Interviewer: The target is a dinitrogenase iron-molybdenum cofactor biosynthesis protein from Calditrichota, possibly just one domain of it. The site mixes glycine-rich loops with charged and greasy side chains. How does a binder grip a surface where so much is bare backbone?

The target sequence: MKIAFSVYGNSWDEQVDIRFGRAKGFFVVDSDTEQTEYLDNRAHIDSKQNAGIETARMLVDHGIQVLITGKVGPKAGKILREADVRIFGGIGYESIREAYQMFKKGLLVEQKELL

The starting design, a 94-residue minibinder: SEVEKQLLELKKRAEELEKKKESMPFEALIQVKKVIAEFEKIGKENPESTKSKFFKELEIELYKLKNTIGLIIYKEGIPHIFKGEDEEEEEENQ

Computed backbone of the complex, before any changes:
């Protein structure tokens, strides 16, 4: 399962970035192998209006199945949900390692009502 | 039991933070993290207690409160960070 975290940098010890569409990048964990990759999102940081939509499409194209971030807006959220991406928000300032452990323990709450 | 008293005390602290989450969300976030740390210590020291319905329900309650405070901070404490990302921010300007 590919799990993406919005992040400030490419490390397990970096913090989850509360921003989605304007995050510098995404730390991706394959939960089956625990291999990681980093997706650069800097192309979307300076977008005036559609950063979240463009970021959501990038994650869908990369086969992301779970998103862990701070806040996702309704248009970006619709794109992600139509692609069967589960969204977990309200998280921030935790390390990626902490957020991943919370996800594996079932302690994160899916953001159905944000949309 | 002593474990039950400790857990009830944490639940009372969480109920007080629930009342403060909108007026003092940054302080409430700091305090709910401390409550969660104490809750986890109790579970580590008392593994059988982690199987109870009360323990499991309190765990969900605490993490849900923390997530809710986080969303309040993002919406009301630092809304400018999300400006221009999506429809929700555009609707707030109208």
């Amino acid at each position: 399962m590919k799990i993406a975290f919005s992040v400030y940098g490419n490390s397990w010890d970096e913090q989850v970035d509360i921003r989605f569409g304007r995050a510098k990048g995404f730390f991706v964990v394959d939960s089956d192998t625990e291999q990681t990759e980093y997706l650069d999102n800097r192309a979307h940081i300076d977008s005036k209006q559609n950063a979240g939509i463009e970021t959501a499409r990038m994650l869908v194209d990369h086969g992301i199945q779970v998103l862990i971030t701070g806040k996702v807006g309704p248009k970006a959220g619709k794109i992600l949900r139509e692609a069967d991406v589960r969204i977990f928000g309200g998280i921030g300032y935790e390390s990626i390692r902490e957020a991943y452990q919370m996800f594996k323990k079932g302690l994160l709450v899916e953001q159905k009502e944000l949309l | 039991s002593e474990v039950e008293k400790q857990l009830l005390e944490l639940k009372k602290r969480a109920e007080e933070l629930e009342k403060k989450k909108e007026s003092m969300p940054f302080e409430a976030l700091i305090q709910v993290k401390k409550v969660i740390a104490e809750f986890e210590k109790i579970g580590k020291e008392n593994p059988e207690s982690t199987k109870s319905k009360f323990f499991k329900e309190l765990e969900i309650e605490l993490y849900k409160l923390k997530n809710t405070i986080g969303l309040i901070i993002y919406k009301e404490g630092i809304p400018h960070i999300f400006k221009g990302e999506d429809e929700e921010e555009e609707e707030e300007n109208q």

Designer: It starts by laying its fourth helix and the following loop across the site. All structures and outcomes here are model predictions, so experiments might show something different.

Interviewer: Each step changes the binder and is compared with the running best, initially the starting design. Suppose E85D were present. Would this be a poorer binder?

Designer: Yes, a much poorer one in the prediction. E85, in the binder's loop, lies against target R22 and hydrogen bonds to the backbone of target G21, while its own backbone pairs with target G52. With aspartate, no reliable placement emerges. The charge is the same, so the shorter reach is the likely problem.

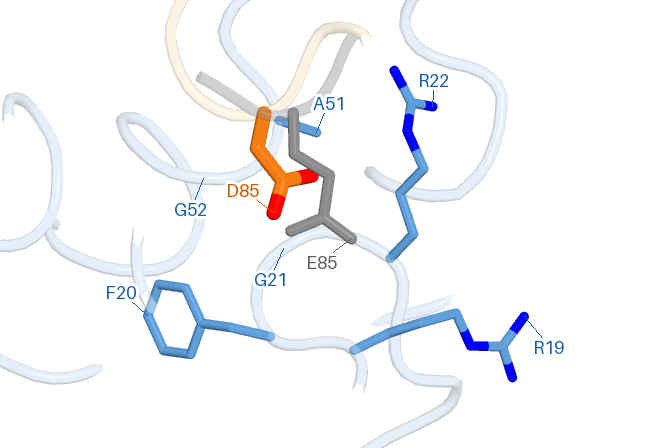
E85D near target G21, R22 and G52, with the old side chain gray, the new one orange and target residues blue. In every panel, a dashed line is a polar contact in that particular model; the text counts only contacts that most of the models share.

Interviewer: Determine whether predicted binding rises after E59S with E85R.

Designer: No, it falls steeply. The binder's E59, on the fourth helix, rests against target L107, and serine offers less to pack with. Arginine at 85 would put positive charge beside target R22. The complex cannot be placed with confidence, and either change could be responsible.

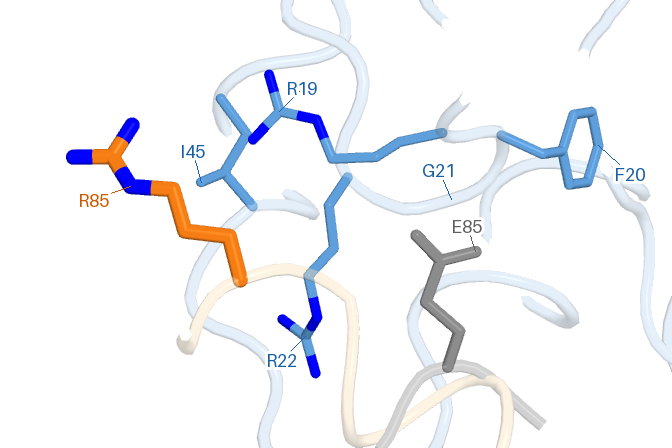
E85R overlaid on the earlier pose, near target R19, F20, G21 and R22.

Interviewer: Describe what K66R with E88D does to predicted affinity.

Designer: Predicted affinity falls. The binder's helix residue K66 forms a salt bridge with target E94, and its loop residue E88 forms one with target K71. Both charges survive, yet the binding mode becomes uncertain, which suggests that length or shape matters in at least one pair.

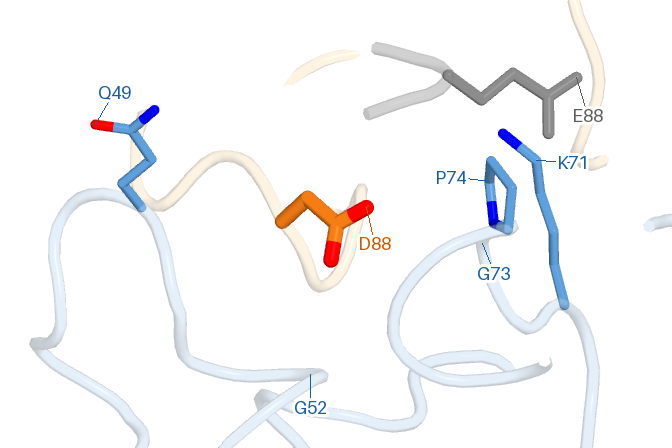
E88D overlaid on the earlier pose, near target K71, G73 and P74.

Interviewer: Is the interaction likely to be reinforced by F82L?

Designer: No, likely undermined. The binder's loop residue F82 sits against target I18 and K71, and leucine yields no dependable pose. It is still hydrophobic, but may not replace the ring's broad, flat surface.

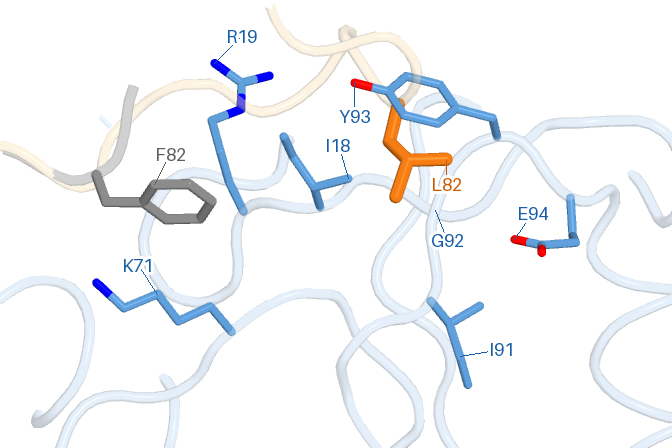
F82L overlaid on the earlier pose, near target I18, R19 and K71.

Interviewer: Suppose G70R were present. Would binding be poorer?

Designer: No, it is predicted to be far better. The binder's G70, on the fourth helix, only grazes target G90. Arginine lies along target G90, I91 and G92, hydrogen bonds to the G90 backbone and forms a salt bridge with target E94. A long, positive hydrogen-bond donor seems well suited to exposed backbone beside an acid. Binder K64, N67 and L71 also gain packing, against target L108, G90 and K71 respectively. This becomes the running best.

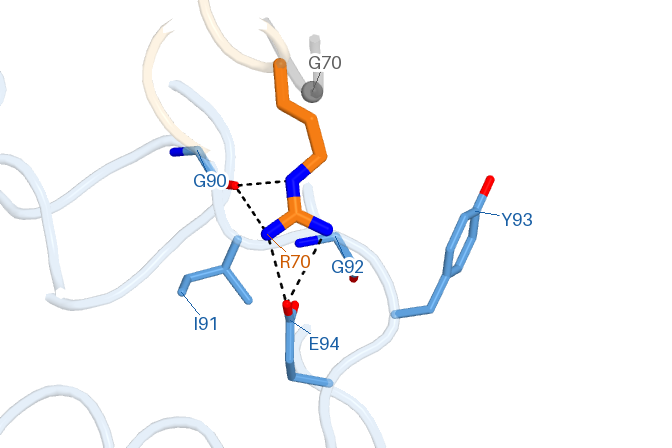
G70R beside target G90, I91, G92 and E94.

Interviewer: Determine whether modelled binding rises after E59D with K83R.

Designer: No, it drops sharply. In the running best, binder E59 pairs with target K105 as well as touching target L107, while the binder's loop residue K83 just brushes target R22. The variant has no trustworthy pose. Aspartate may fall short of the lysine, but the arginine could also contribute.

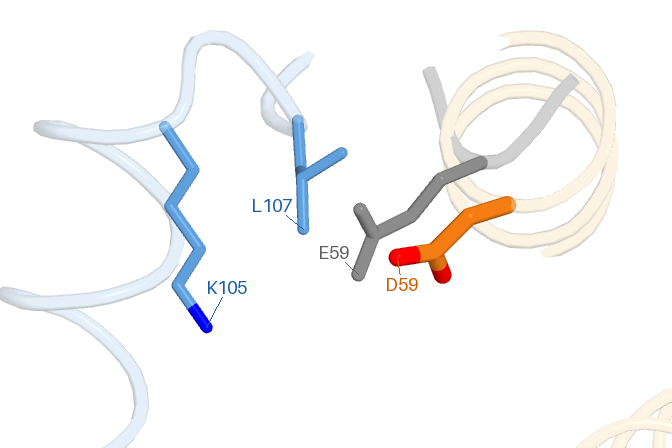
E59D beside target K105 and L107.

Interviewer: How does predicted affinity respond to E87F with E89Y?

Designer: It falls a long way. In the binder's loop, E87 only skims target Q49 and N50, and E89 has no lasting contact. The aromatic version finds no convincing placement. The old contacts explain little, though losing two negative charges near a lysine- and arginine-rich surface may matter.

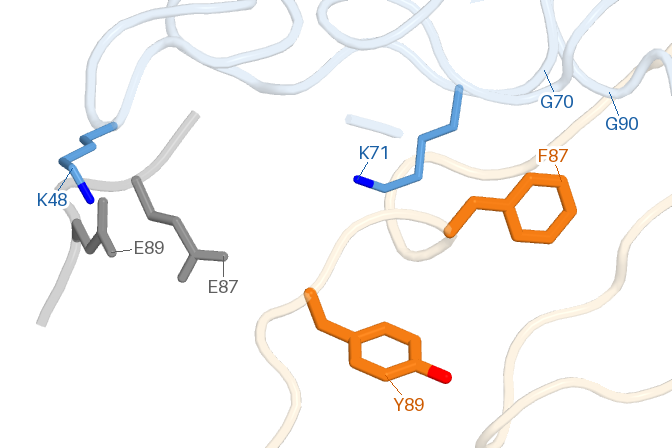
E87F and E89Y overlaid on the earlier pose, near target K48, G70, K71 and G90.

Interviewer: Are I81T and D86Q likely to reinforce the interaction?

Designer: No, they likely undermine it severely. In the binder's loop, I81 leans on target R19. D86 nestles against target G73, P74 and K75 and hydrogen bonds to the backbone of target K75 and A76, as suits an aspartate capping the start of a helix. Neither replacement holds a contact, the binder shifts, and packing is lost elsewhere. The two effects cannot be separated.

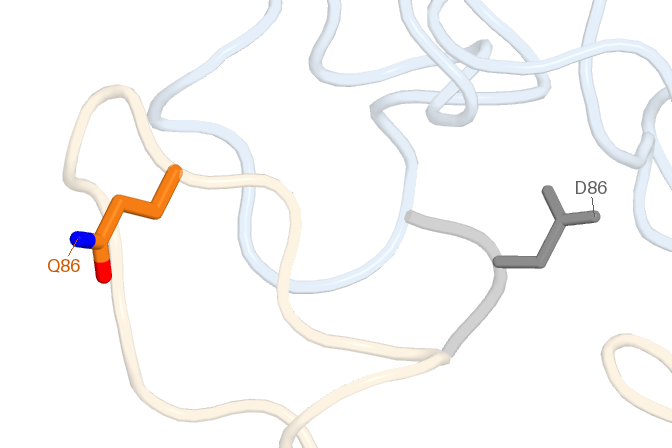
D86Q with the old binder overlaid on the new pose, and no target residue close enough to draw.

Interviewer: Suppose the binder carried L71P. Would it bind more poorly?

Designer: Yes, far more poorly, as modelled. Binder L71 covers target K71, G89 and G90, and with proline no firm pose is found. Proline has less reach and lacks the amide hydrogen that a helix needs, so it probably disturbs both the packing and the fourth helix itself.

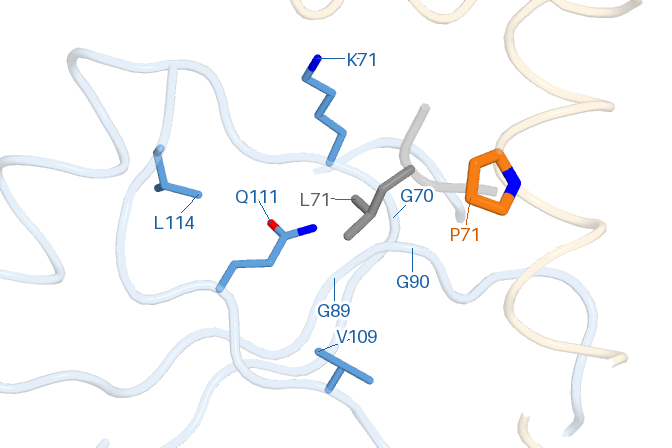
L71P near target K71, G89 and G90.

Interviewer: Determine whether predicted binding rises after E57D with K64Q.

Designer: Yes, it rises. Both are on the binder's fourth helix, where position 57 makes no stable target contact before or after. K64 only rests on target L108, whereas Q64 hydrogen bonds to the backbone of target G106 and L108 and packs against target L107, L108 and V109. An amide can both donate and accept hydrogen bonds, which fits exposed backbone. That makes glutamine the plausible cause, though it isn't tested alone. Both changes join the running best.

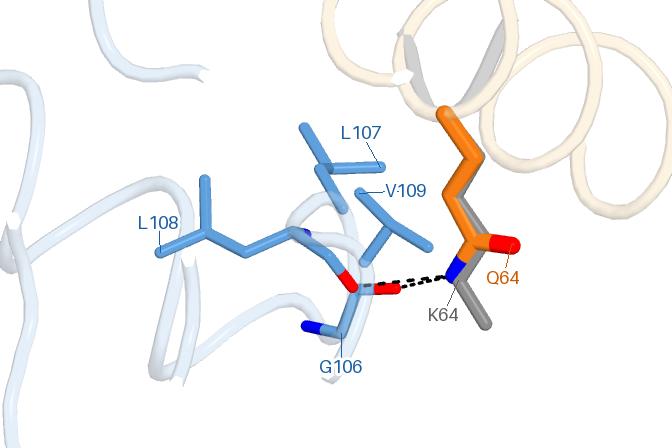
K64Q beside target G106, L107, L108 and V109.

Interviewer: Describe the effect of V3A with Y74W on predicted affinity.

Designer: It falls substantially. Binder position 3, on the first helix, stays clear of the target. Y74, on the fourth, packs against target I18, G70, K71, G90 and I91 and hydrogen bonds to the I91 backbone. Tryptophan loses that bond and the K71 contact, and binder R70 trades its packing for a hydrogen bond to target G92. The larger ring may fit badly, although V3A could affect the fold.

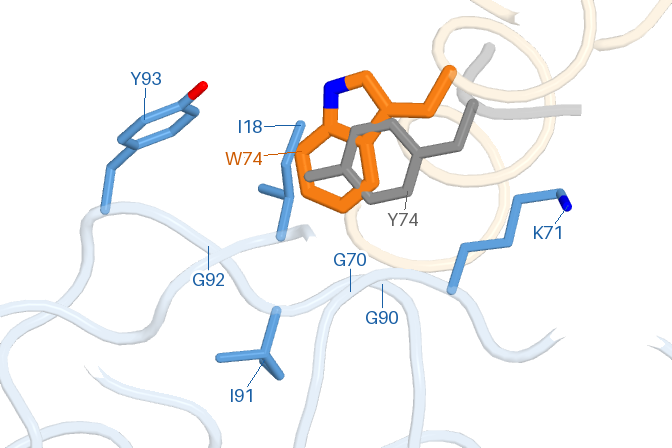
Y74W among target I18, G70, K71, G90 and I91.

Interviewer: Is Y74W with K83I likely to reinforce the interaction?

Designer: No, likely to weaken it greatly. Tryptophan gives up the same contacts. In the running best, the backbone of binder K83 hydrogen bonds to target R22, but isoleucine makes no persistent contact, and the binder moves. Either change may be costly.

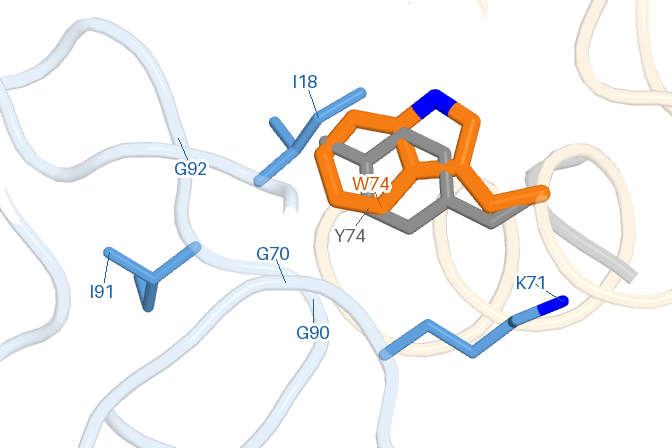
Y74W near target I18, K71, G90 and I91.

Interviewer: Suppose E87V were present. Would that make a poorer binder?

Designer: Yes, a much poorer one by prediction. Binder E87 only lightly touches target Q49, N50 and K75. With valine those contacts go, the pose moves, binder L71 leaves target K71, and binder Y74 loses its hydrogen bond. Such faint contacts hardly explain the size of the loss, so the charge or the loop's shape may be what counts.

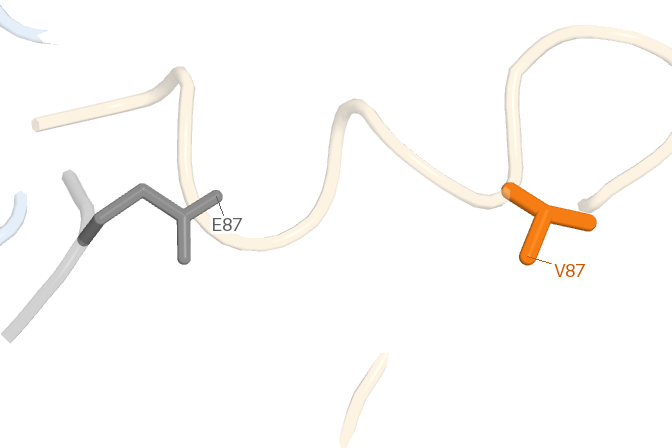
E87V with the old binder overlaid on the new pose, and no target residue close enough to draw.

Interviewer: Determine whether computed binding rises after G84D with E85R.

Designer: No, it falls heavily. The backbone of binder G84 hydrogen bonds to target R22, while D84 bonds to the backbone of target G21 instead. Binder E85 now sits along target R19 through R22, bonding to the backbone of target F20, G21, A51 and G52. Arginine keeps none of this, and the binder repositions. Backbone amides probably want a carboxylate here, though losing glycine's flexibility may hurt too.

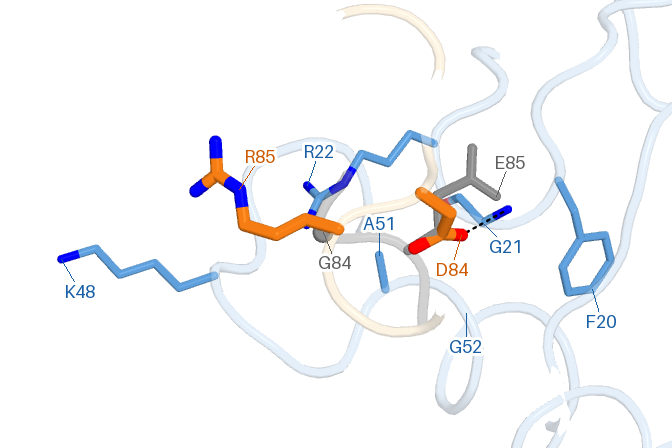
G84D and E85R near target F20, G21, R22 and G52, with the old binder overlaid on the new pose.

Interviewer: What happens to predicted affinity with N67L and Y74W?

Designer: It drops steeply. The binder's helix residue N67 touches target G90, whereas leucine reaches the hydrophobic target residues I91, L108 and V109. Tryptophan again loses the hydrogen bond and the contact with target K71. Large losses with three different partners cast suspicion on tryptophan and leave leucine's own effect unknown.

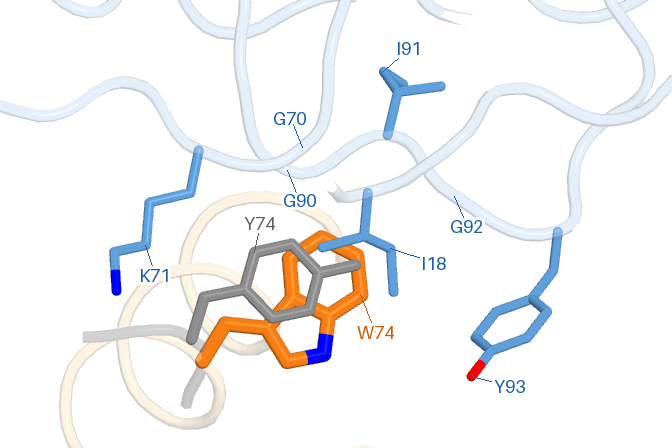
Y74W beside target I18, G70, G90 and I91.

Interviewer: Is the interaction likely to be reinforced by N67F with Y74M?

Designer: Yes, likely reinforced. Binder F67 spreads over target I91, E94, M102 and L108, a mostly greasy patch that suits a ring. Binder M74 lets go of target I91, hydrogen bond included, but keeps target I18, G70, K71 and G90. Binder R70 again exchanges some packing for a bond to target G92, and binder E88 gains contact with target K75.

So tyrosine's hydrogen bond is dispensable in this combination, and flexible methionine may fit where tryptophan is too bulky. Neither change can take the credit alone, and both enter the running best.

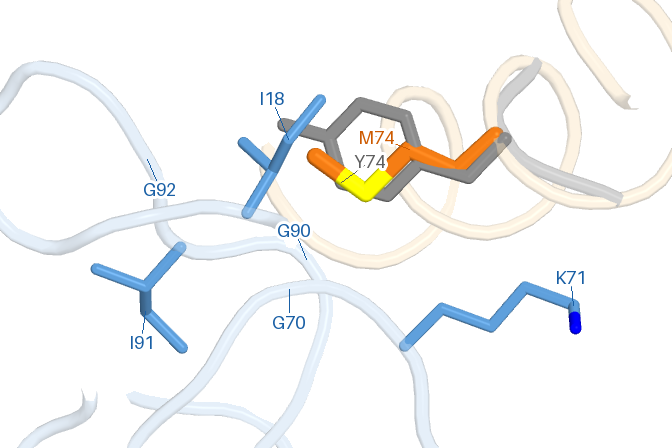
Y74M among target I18, G70, K71 and G90.

Interviewer: Suppose F67Q and E85D were present. Would binding be poorer?

Designer: Yes, far poorer in the model. Binder Q67 hydrogen bonds to the backbone of target G89 and V109 but leaves target M102 and E94. Binder D85 still bonds to target G21 and G52, yet loses the F20 bond and the packing along target R19 through R22. Binder E59, I60 and Q64 also lose contacts around target K105 to L107. The result agrees with E85D alone, so glutamine's share is uncertain.

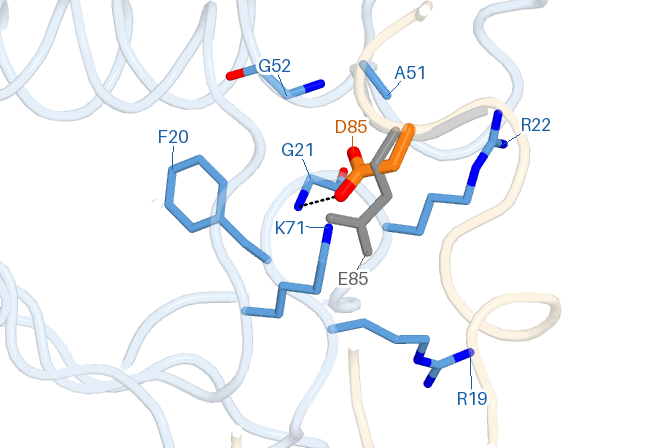
E85D near target R19, F20, G21, R22 and G52.

Interviewer: Which design comes out best overall?

Designer: The one carrying E57D, K64Q, N67F, G70R and Y74M. It is predicted to bind far better than the start, with a confidently modelled interface.

Its sequence: SEVEKQLLELKKRAEELEKKKESMPFEALIQVKKVIAEFEKIGKENPESTKSKFFKDLEIELYQLKFTIRLIIMKEGIPHIFKGEDEEEEEENQ

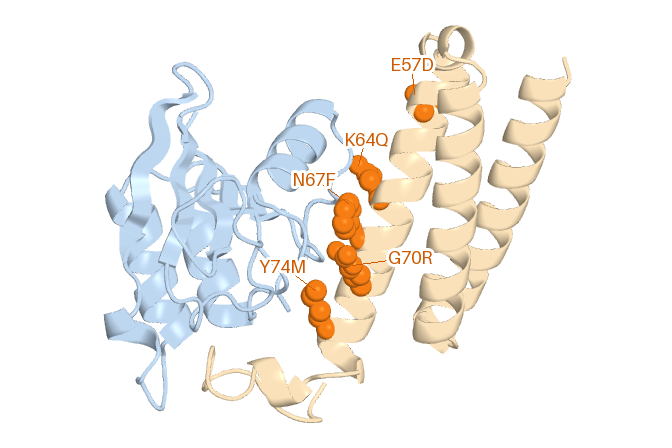
The final complex, with the target pale blue, the binder pale orange and side chains that differ from the start as orange spheres.

Interviewer: What does this target want from a binder?

Designer: On the binder's fourth helix, the predictions favor arginine at 70, reaching target E94 and the nearby backbone, and leucine at 71. With less certainty, since they come from paired changes, they favor glutamate at 59 opposite target K105, glutamine at 64 for backbone hydrogen bonds, phenylalanine at 67 on the hydrophobic patch and methionine at 74.

In the binder's loop, they favor keeping F82 against target I18 and the acidic run, particularly full-length E85 along target R19 through R22, E87 despite its light contact, and probably D86 at the start of the target's helix. They argue against proline in the binding helix, tryptophan at 74, and shortening the loop's acidic side chains or swapping them for hydrophobic or positive ones.